# Mutational analysis of a minibinder against a Pseudonocardiaceae Rieske domain

The target is a Rieske domain-containing protein from Pseudonocardiaceae, and the sequence used may cover just one domain. Its binding site consists mostly of strands and loops, with a nonpolar patch flanked by arginines and histidines. All structures and effects described here are computational predictions, and binding has not been measured.

Target sequence: METTRWVATVPFADLARRRRLRVEVDGRPVALFLAGDRVVALDDVCIHKGRSLARGVLWQGRVVCPAHQWAFDPVTGRADGRDECQPVHDVRVVDGVIHVDALPRTQEEN

Starting sequence of the 66-residue binder: GLSDAARDRFRERLVRNGASEREFEVYLRMLRENGGEVYPEITDRDFLRAMVEAARERIAELEAAQ

Folding the sequences together gives this model.
């Protein structure tokens, strides 16, 4: 059974202005990036060494962490050339506000 | 492997964002040890500053372990 827990975070306009933001989702930091009009969300704590992904950059379709330049597919969370996956979260924009599913999507929920 | 030219551009960008020579060398070692790709064309200043901060943190860890 899949479960979701949508949490309202910040206005879409704030992300559009800043391009990347860190938000708290149920006490858990989540990095938001804007790719064109698409909002993507990943856990902010990088699985490699725990650095903040919100300090990274979306570059050529990848979220690049500044600490060791690991690159993550923002849809799947997969680290390029590796087996590791950063947790990613579903996102929706409702009435101009970004909502994040607090339950990460990269592994089957059981 | 970085070409010499790409390494020089990378060094120059980090130094412009506050890196010492030691911090640059530590950052390169961090990449090698952790299998990181080098993206020498990224010029986002917040990203470059975060790279320098990561190197500073690594140096502090090494010195605290002495």
């Amino acid at each position: 059974m899949e479960t979701t827990r949508w949490v309202a975070t910040v206005p879409f306009a704030d992300l559009a202005r800043r391009r990347r933001l860190r938000v708290e989702v149920d006490g858990r930091p989540v990095a938001l990036f804007l790719a064109g009009d698409r909002v993507v969300a990943l856990d902010d704590v990088c699985i490699h060494k725990g650095r903040s992904l919100a300090r990274g950059v979306l570059w050529q379709g990848r979220v690049v962490c500044p600490a060791h330049q690991w690159a993550f597919d923002p849809v799947t969370g997969r680290a390029d050339g590796r087996d590791e996956c950063q947790p990613v979260h579903d996102v929706r924009v409702v009435d101009g506000v970004i909502h994040v599913d607090a339950l990460p999507r990269t592994q089957e929920e059981n | 492997g970085l070409s010499d030219a790409a390494r020089d551009r990378f060094r120059e960008r980090l130094v412009r964002n506050g890196a010492s020579e030691r911090e640059f060398e530590v950052y390169l070692r961090m990449l090698r040890e952790n299998g990181g790709e080098v993206y020498p064309e990224i010029t986002d200043r917040d990203f470059l500053r975060a790279m320098v901060e990561a190197a500073r943190e690594r140096i502090a860890e090494l010195e605290a372990a002495q």

The nonpolar patch comprises target V57, W59, V64 and P66. The binder meets it with helix 3 and the preceding loop, while helix 2 lies against target A67, H68 and Q69. Acidic binder residues pair with target R20, R51 and R55. All mutations are in the binder, and each variant is compared with the parent, the best design up to that point.

## 1. L31Y and E41H

L31Y in helix 2 and E41H in the loop together leave predicted binding essentially unchanged. L31 rests against target H68 and Q69, whereas the larger tyrosine finds no lasting contact. H41 touches target W59 as the glutamate does. Elsewhere, binder Y27 gains a hydrogen bond to the target A67 backbone and binder F47 loses contact with target Q69, so gains and losses may cancel. The starting design remains the parent.

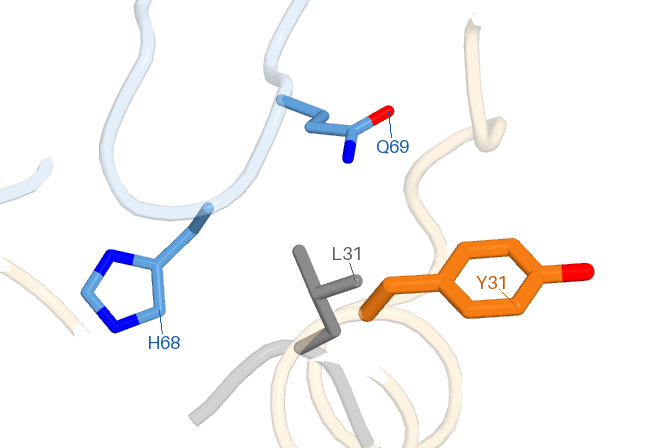
L31Y near target H68 and Q69, with the old side chain in gray, the new one in orange and target residues in blue. Each close-up shows one of several predicted models, with close polar atoms joined by dashes; some don't hold up in repeat predictions, and the text doesn't count them.

## 2. F47E

The F47E variant is predicted to bind far more weakly and is not retained. From helix 3, the phenylalanine ring covers target G56, V57, V64, C65, P66 and Q69. The variant cannot be placed reliably on the target, so its contacts are unknown. Glutamate probably fails to replace the ring's nonpolar surface and would be costly to bury here.

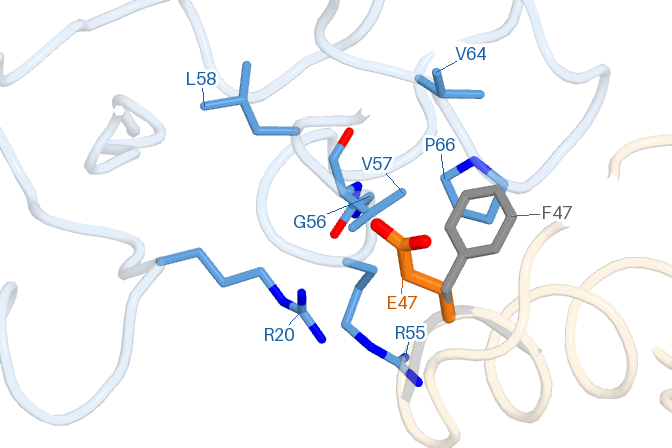
F47E superimposed on the parent's pose, with target R20, R55, G56, V57, V64 and P66.

## 3. F47L and A50G

Combining F47L and A50G in helix 3 is computed to be unfavorable, and the parent stands. Parent A50 touches target R55 and P66, next to the surface under F47. No dependable binding mode emerges for the variant. Both mutations shrink nonpolar side chains and may leave the patch poorly covered, although their effects are not separated.

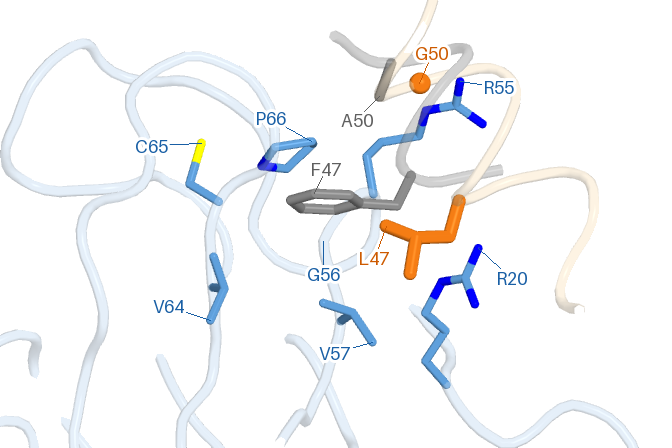
F47L and A50G with target R55, V57, V64 and P66.

## 4. D46E and A50G

With D46E and A50G, both in helix 3, predicted binding is about the same, and neither is adopted. The salt bridge from D46 to target R20 gives way to one from the longer E46 to target R55. G50, lacking alanine's methyl group, only grazes target R55 and P66. Tolerance of glycine here suggests that F47L accounts for more of the loss in variant 3.

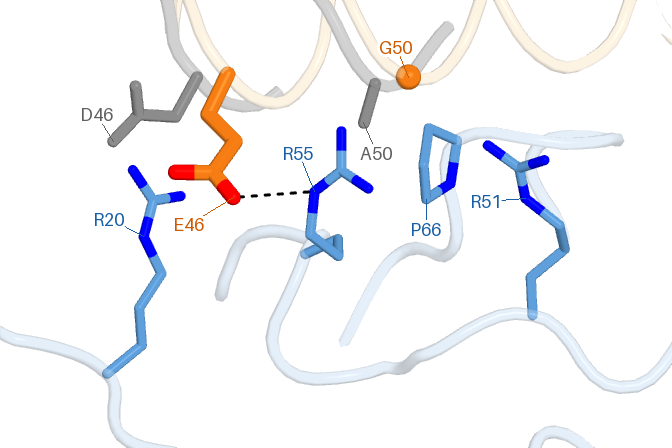
D46E and A50G with target R20, R51, R55 and P66.

## 5. G36L, E37P and F47L

Predicted binding is much weaker with G36L, E37P and F47L, which are discarded. The parent's loop residues make only glancing contacts: G36 with target H68, W70 and R82, and E37 with H68 and Q69. The variant's placement is uncertain. Replacing a flexible glycine and adding a rigid proline could distort the loop, compounding the loss of the F47 ring.

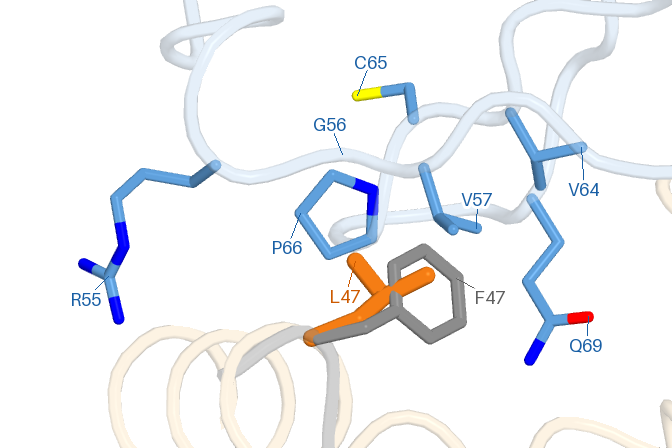
F47L overlaid on the parent's pose, with target V57, V64, P66 and Q69.

## 6. Y27F, N34A and F47R

The variant carrying Y27F, N34A and F47R is expected to be a far weaker binder and is dropped. In helix 2, parent Y27 hydrogen bonds to target Q69 and the P66 backbone, and N34 to target H48 and H68. Phenylalanine and alanine lack the groups that make these bonds, while R47 would bring charge to the nonpolar patch. With no reliable model of the complex, any of the three could be responsible.

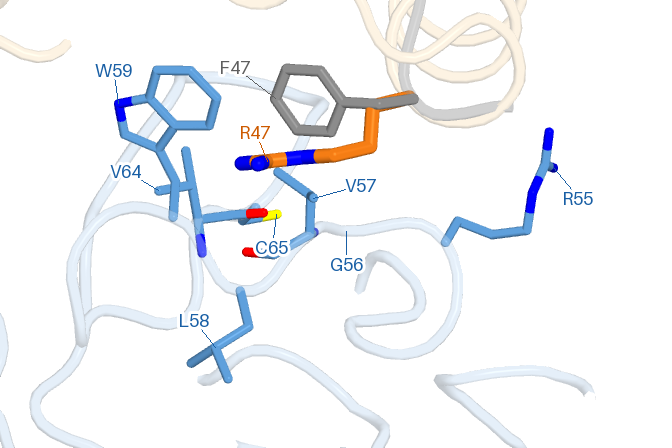
F47R superimposed on the parent's pose, with target G56, V57, W59 and V64.

## 7. E37D, E41M and F47Y

Together, E37D, E41M and F47Y are predicted to weaken binding, so the parent is kept. In the loop, parent E37 is peripheral and E41 lies against target W59. The variant's contacts cannot be assigned. Tyrosine preserves the ring at position 47, but its hydroxyl may fit poorly on the nonpolar patch; the loop mutations may also contribute.

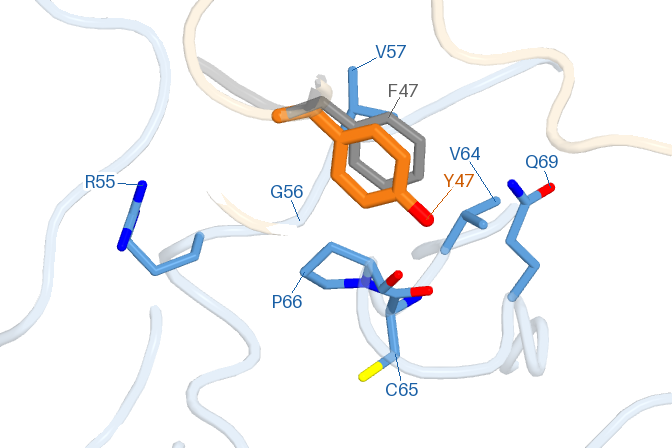
F47Y overlaid on the parent's pose, with target V57, V64, P66 and Q69.

## 8. Y27E, E57A and E61Y

The combination of Y27E, E57A and E61Y is predicted to bind more weakly and is set aside. Y27E removes the ring that touches target A67 and the hydroxyl that bonds to P66 and Q69. In helix 3, E57A removes a salt bridge to target R51, whereas E61 has no persistent contact to lose. The complex is poorly defined, but the first two mutations are the likelier causes.

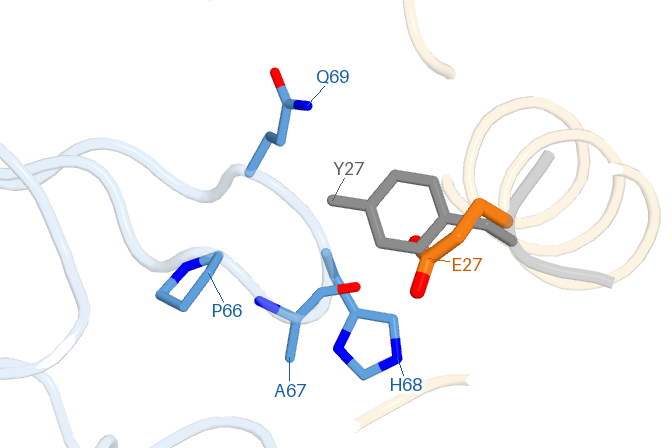
Y27E superimposed on the parent's pose, with target P66, A67, H68 and Q69.

## 9. G36L, D46E and F47L

Introducing G36L, D46E and F47L is computed to be unfavorable, and the parent is unchanged. No trustworthy placement is found. E46 keeps the charge that pairs D46 with target R20 and is tolerated in variant 4. Suspicion therefore falls on the added bulk in the loop near target H68, or on leucine's smaller footprint at position 47.

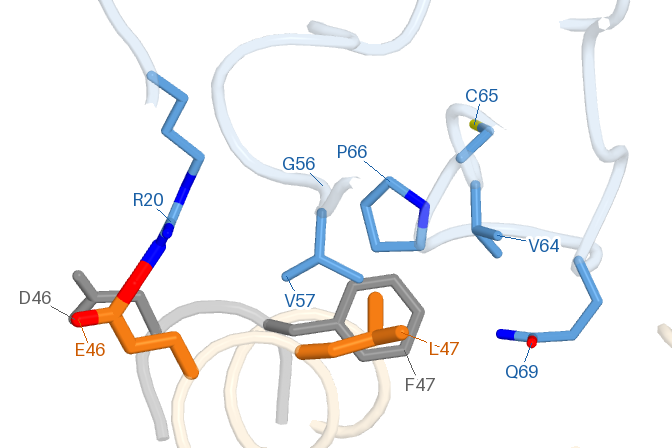
F47L and D46E with target R20, V57, V64 and P66.

## 10. Y39L, F47V and E61R

Predicted binding is weaker for Y39L, F47V and E61R, and none is kept. In the parent's loop, Y39 lies against target V64 and Q69 and bonds to Q69 through its backbone; E61 has no stable target contact. Although the variant's position is unresolved, exchanging two neighboring rings for smaller side chains plausibly leaves target V64 poorly covered.

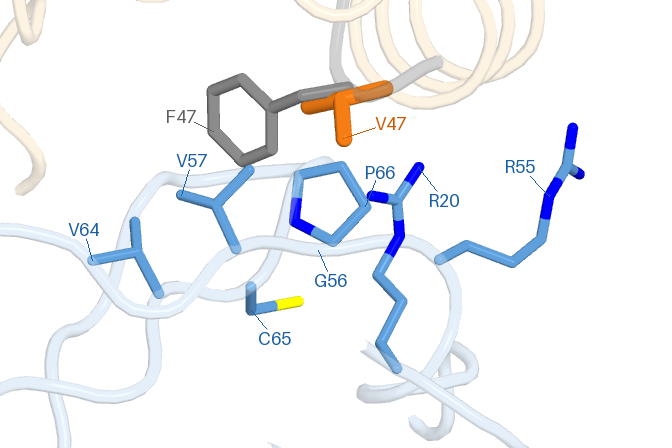
F47V with target G56, V57, V64 and P66.

## 11. M51N

M51N in helix 3 is predicted to strengthen binding, and this variant becomes the parent. Methionine simply rests on target P66, whereas asparagine hydrogen bonds to the P66 backbone and to target Q69. A short amide seems well suited to these polar groups at the edge of the patch, apparently outweighing a lost contact between binder F47 and target C65.

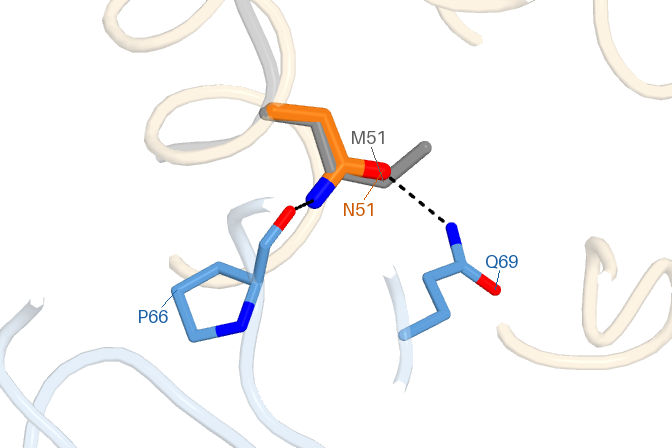
M51N with target P66 and Q69.

## 12. I42F and D46F

With I42F and D46F, the design is expected to be a much weaker binder, and both are rejected. In the parent, loop residue I42 sits against target V57 and W59, and D46 forms salt bridges with target R20 and R55. The variant has no well-defined binding mode. F46 cannot supply that charge pairing, and F42 may be too bulky for its space.

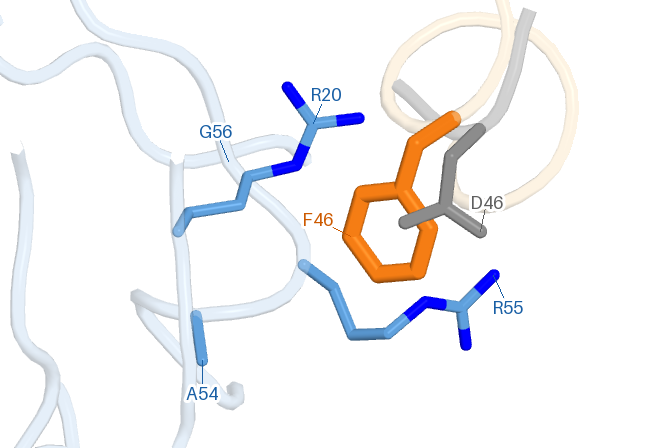
D46F overlaid on the parent's pose, with target R20, A54, R55 and G56.

## 13. E53K

The E53K variant is predicted to bind more weakly and is not carried forward. From helix 3, E53 forms a salt bridge with target R55; lysine instead places a positive charge near that arginine. Replacing attraction with repulsion is the likely cause, and here the mutation is tested alone.

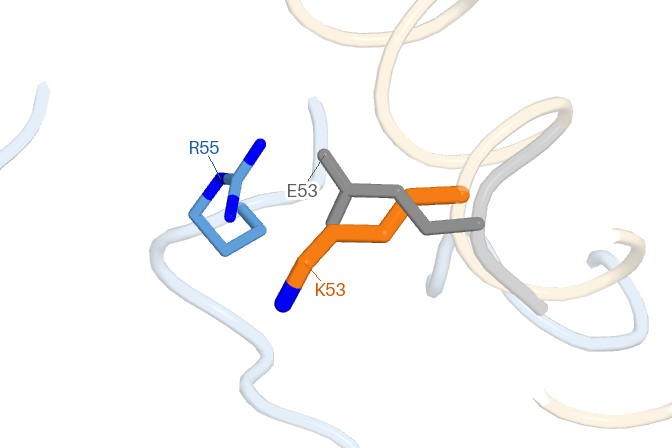
E53K with target R55.

## 14. I42S and F47R

Pairing I42S with F47R is computed to be strongly unfavorable, so the parent is retained. Both original side chains cover target V57, with I42 also reaching W59 and F47 reaching V64 and P66. The variant cannot be positioned with any certainty. A small polar residue and a charged one are probably poor substitutes on this nonpolar surface.

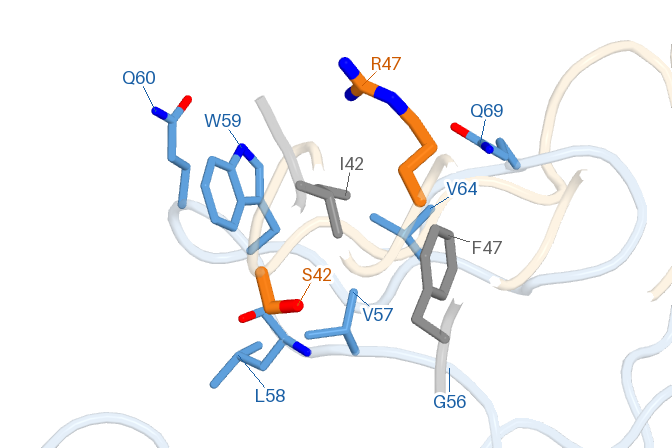
F47R and I42S superimposed on the parent's pose, with target V57, W59, V64 and Q69.

## 15. L31I and A54E

The variant with L31I and A54E is predicted to bind more tightly and becomes the new parent. In helix 2, I31 preserves leucine's contacts with target H68 and Q69. In helix 3, E54 keeps alanine's contact with target A67 and also lies along target R51, forming a salt bridge. Binder Y27 shifts its packing from target A67 to Q69. The added charge pair is a plausible source of the gain, though neither mutation is tested alone.

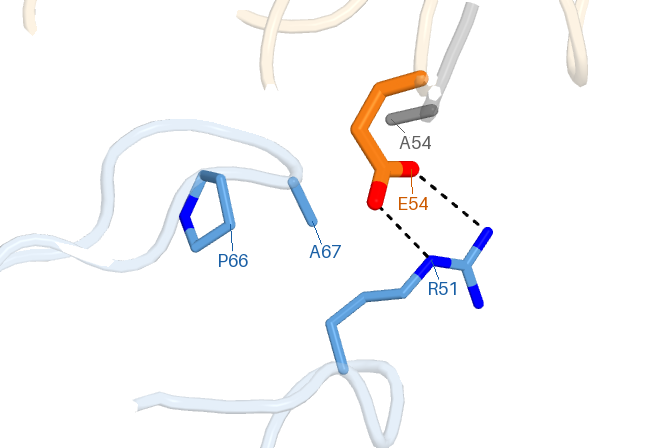
A54E with target R51, P66 and A67.

## 16. D46E

On its own, D46E has little effect on predicted binding and is not adopted. Both acids form a salt bridge with target R20, and the longer glutamate also rests against it. As in variant 4, this helix 3 position appears to accept either length.

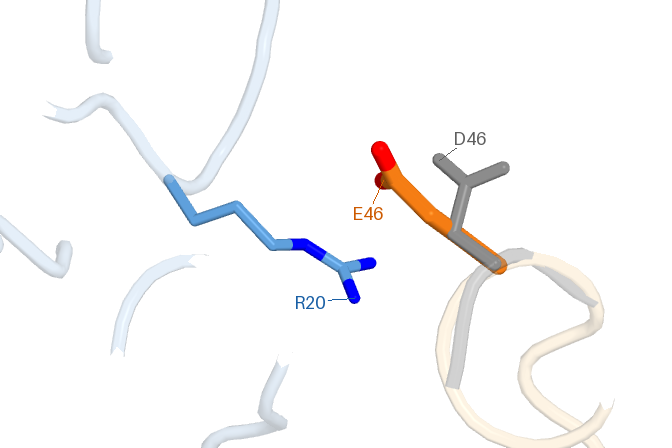
D46E with target R20.

## 17. E37K, I42V and D46E

Predicted binding is stronger with E37K, I42V and D46E, and all three enter the parent. K37, like the glutamate, only brushes target H68 and Q69. The smaller V42 still touches target V57 and W59, and E46 maintains the bridge to target R20. These similar contacts do not explain the gain. Since D46E alone is neutral, the loop mutations probably contribute.

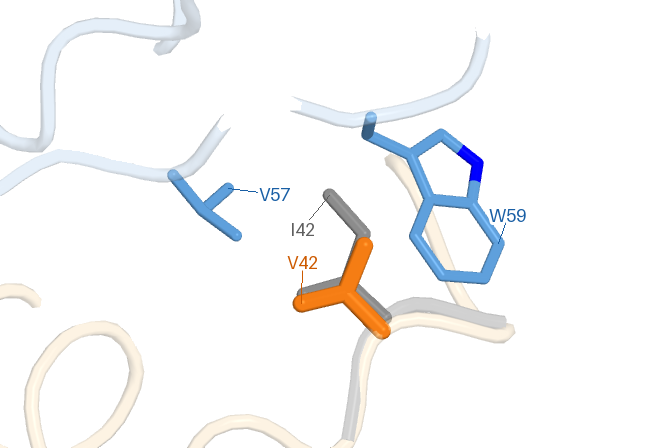
I42V with target V57 and W59.

## 18. K37R, Y39V and D44Q

The loop mutations K37R, Y39V and D44Q are together predicted to weaken binding greatly and are not kept. In the parent, K37 is marginal, Y39 spans target W59, V64 and Q69, and D44 touches target V57 and pairs with R20. The variant's contacts are indeterminate. Valine's shorter reach and glutamine's lack of charge seem likelier causes than the conservative K37R.

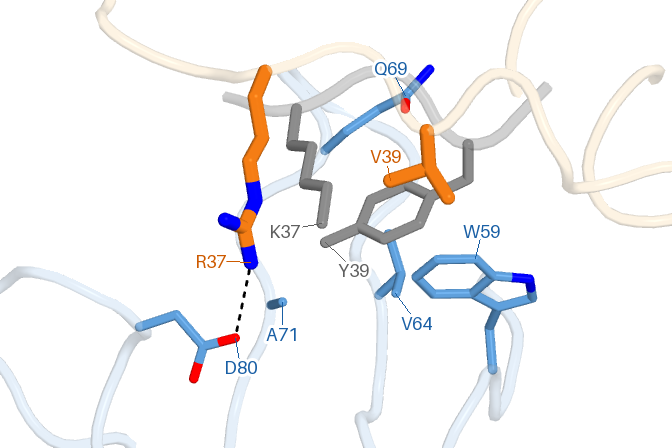
Y39V and K37R with target W59, V64, Q69, A71 and D80.

## Final design

Variant 17 is the best overall, carrying L31I, E37K, I42V, D46E, M51N and A54E. It is predicted to bind far more tightly than the starting design, and its interface is modelled with confidence.

Final sequence: GLSDAARDRFRERLVRNGASEREFEVYLRMIRENGGKVYPEVTDREFLRANVEEARERIAELEAAQ

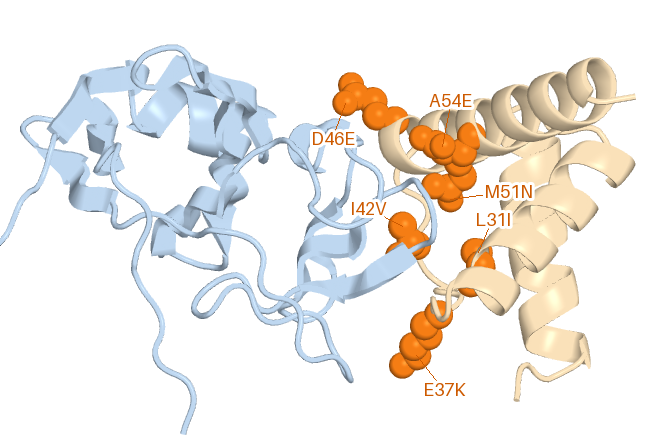
The final complex, with the target in pale blue, the binder in pale orange and side chains that differ from the start as orange spheres.

## What the target favors

The predictions favor nonpolar coverage of target V57, W59, V64 and P66, provided by binder F47, Y39 and a branched aliphatic residue at position 42. Every variant that replaces F47 or Y39 has weaker predicted binding, although only F47E is tested alone.

Beside this patch, the models favor hydrogen bonding to target Q69 and the P66 backbone, supplied by binder Y27 and N51. Binder N34 bonds to target H68, with M30 and I31 packed alongside. Support is most direct for N51.

At the rim, the predictions favor acids facing the target's arginines: binder positions 44 and 46 toward R20, 53 toward R55, and 54 and 57 toward R51. They argue against a positive charge at binder position 53, a charged residue at 47 and, less directly, smaller side chains at 39 and 47 or removal of these acids.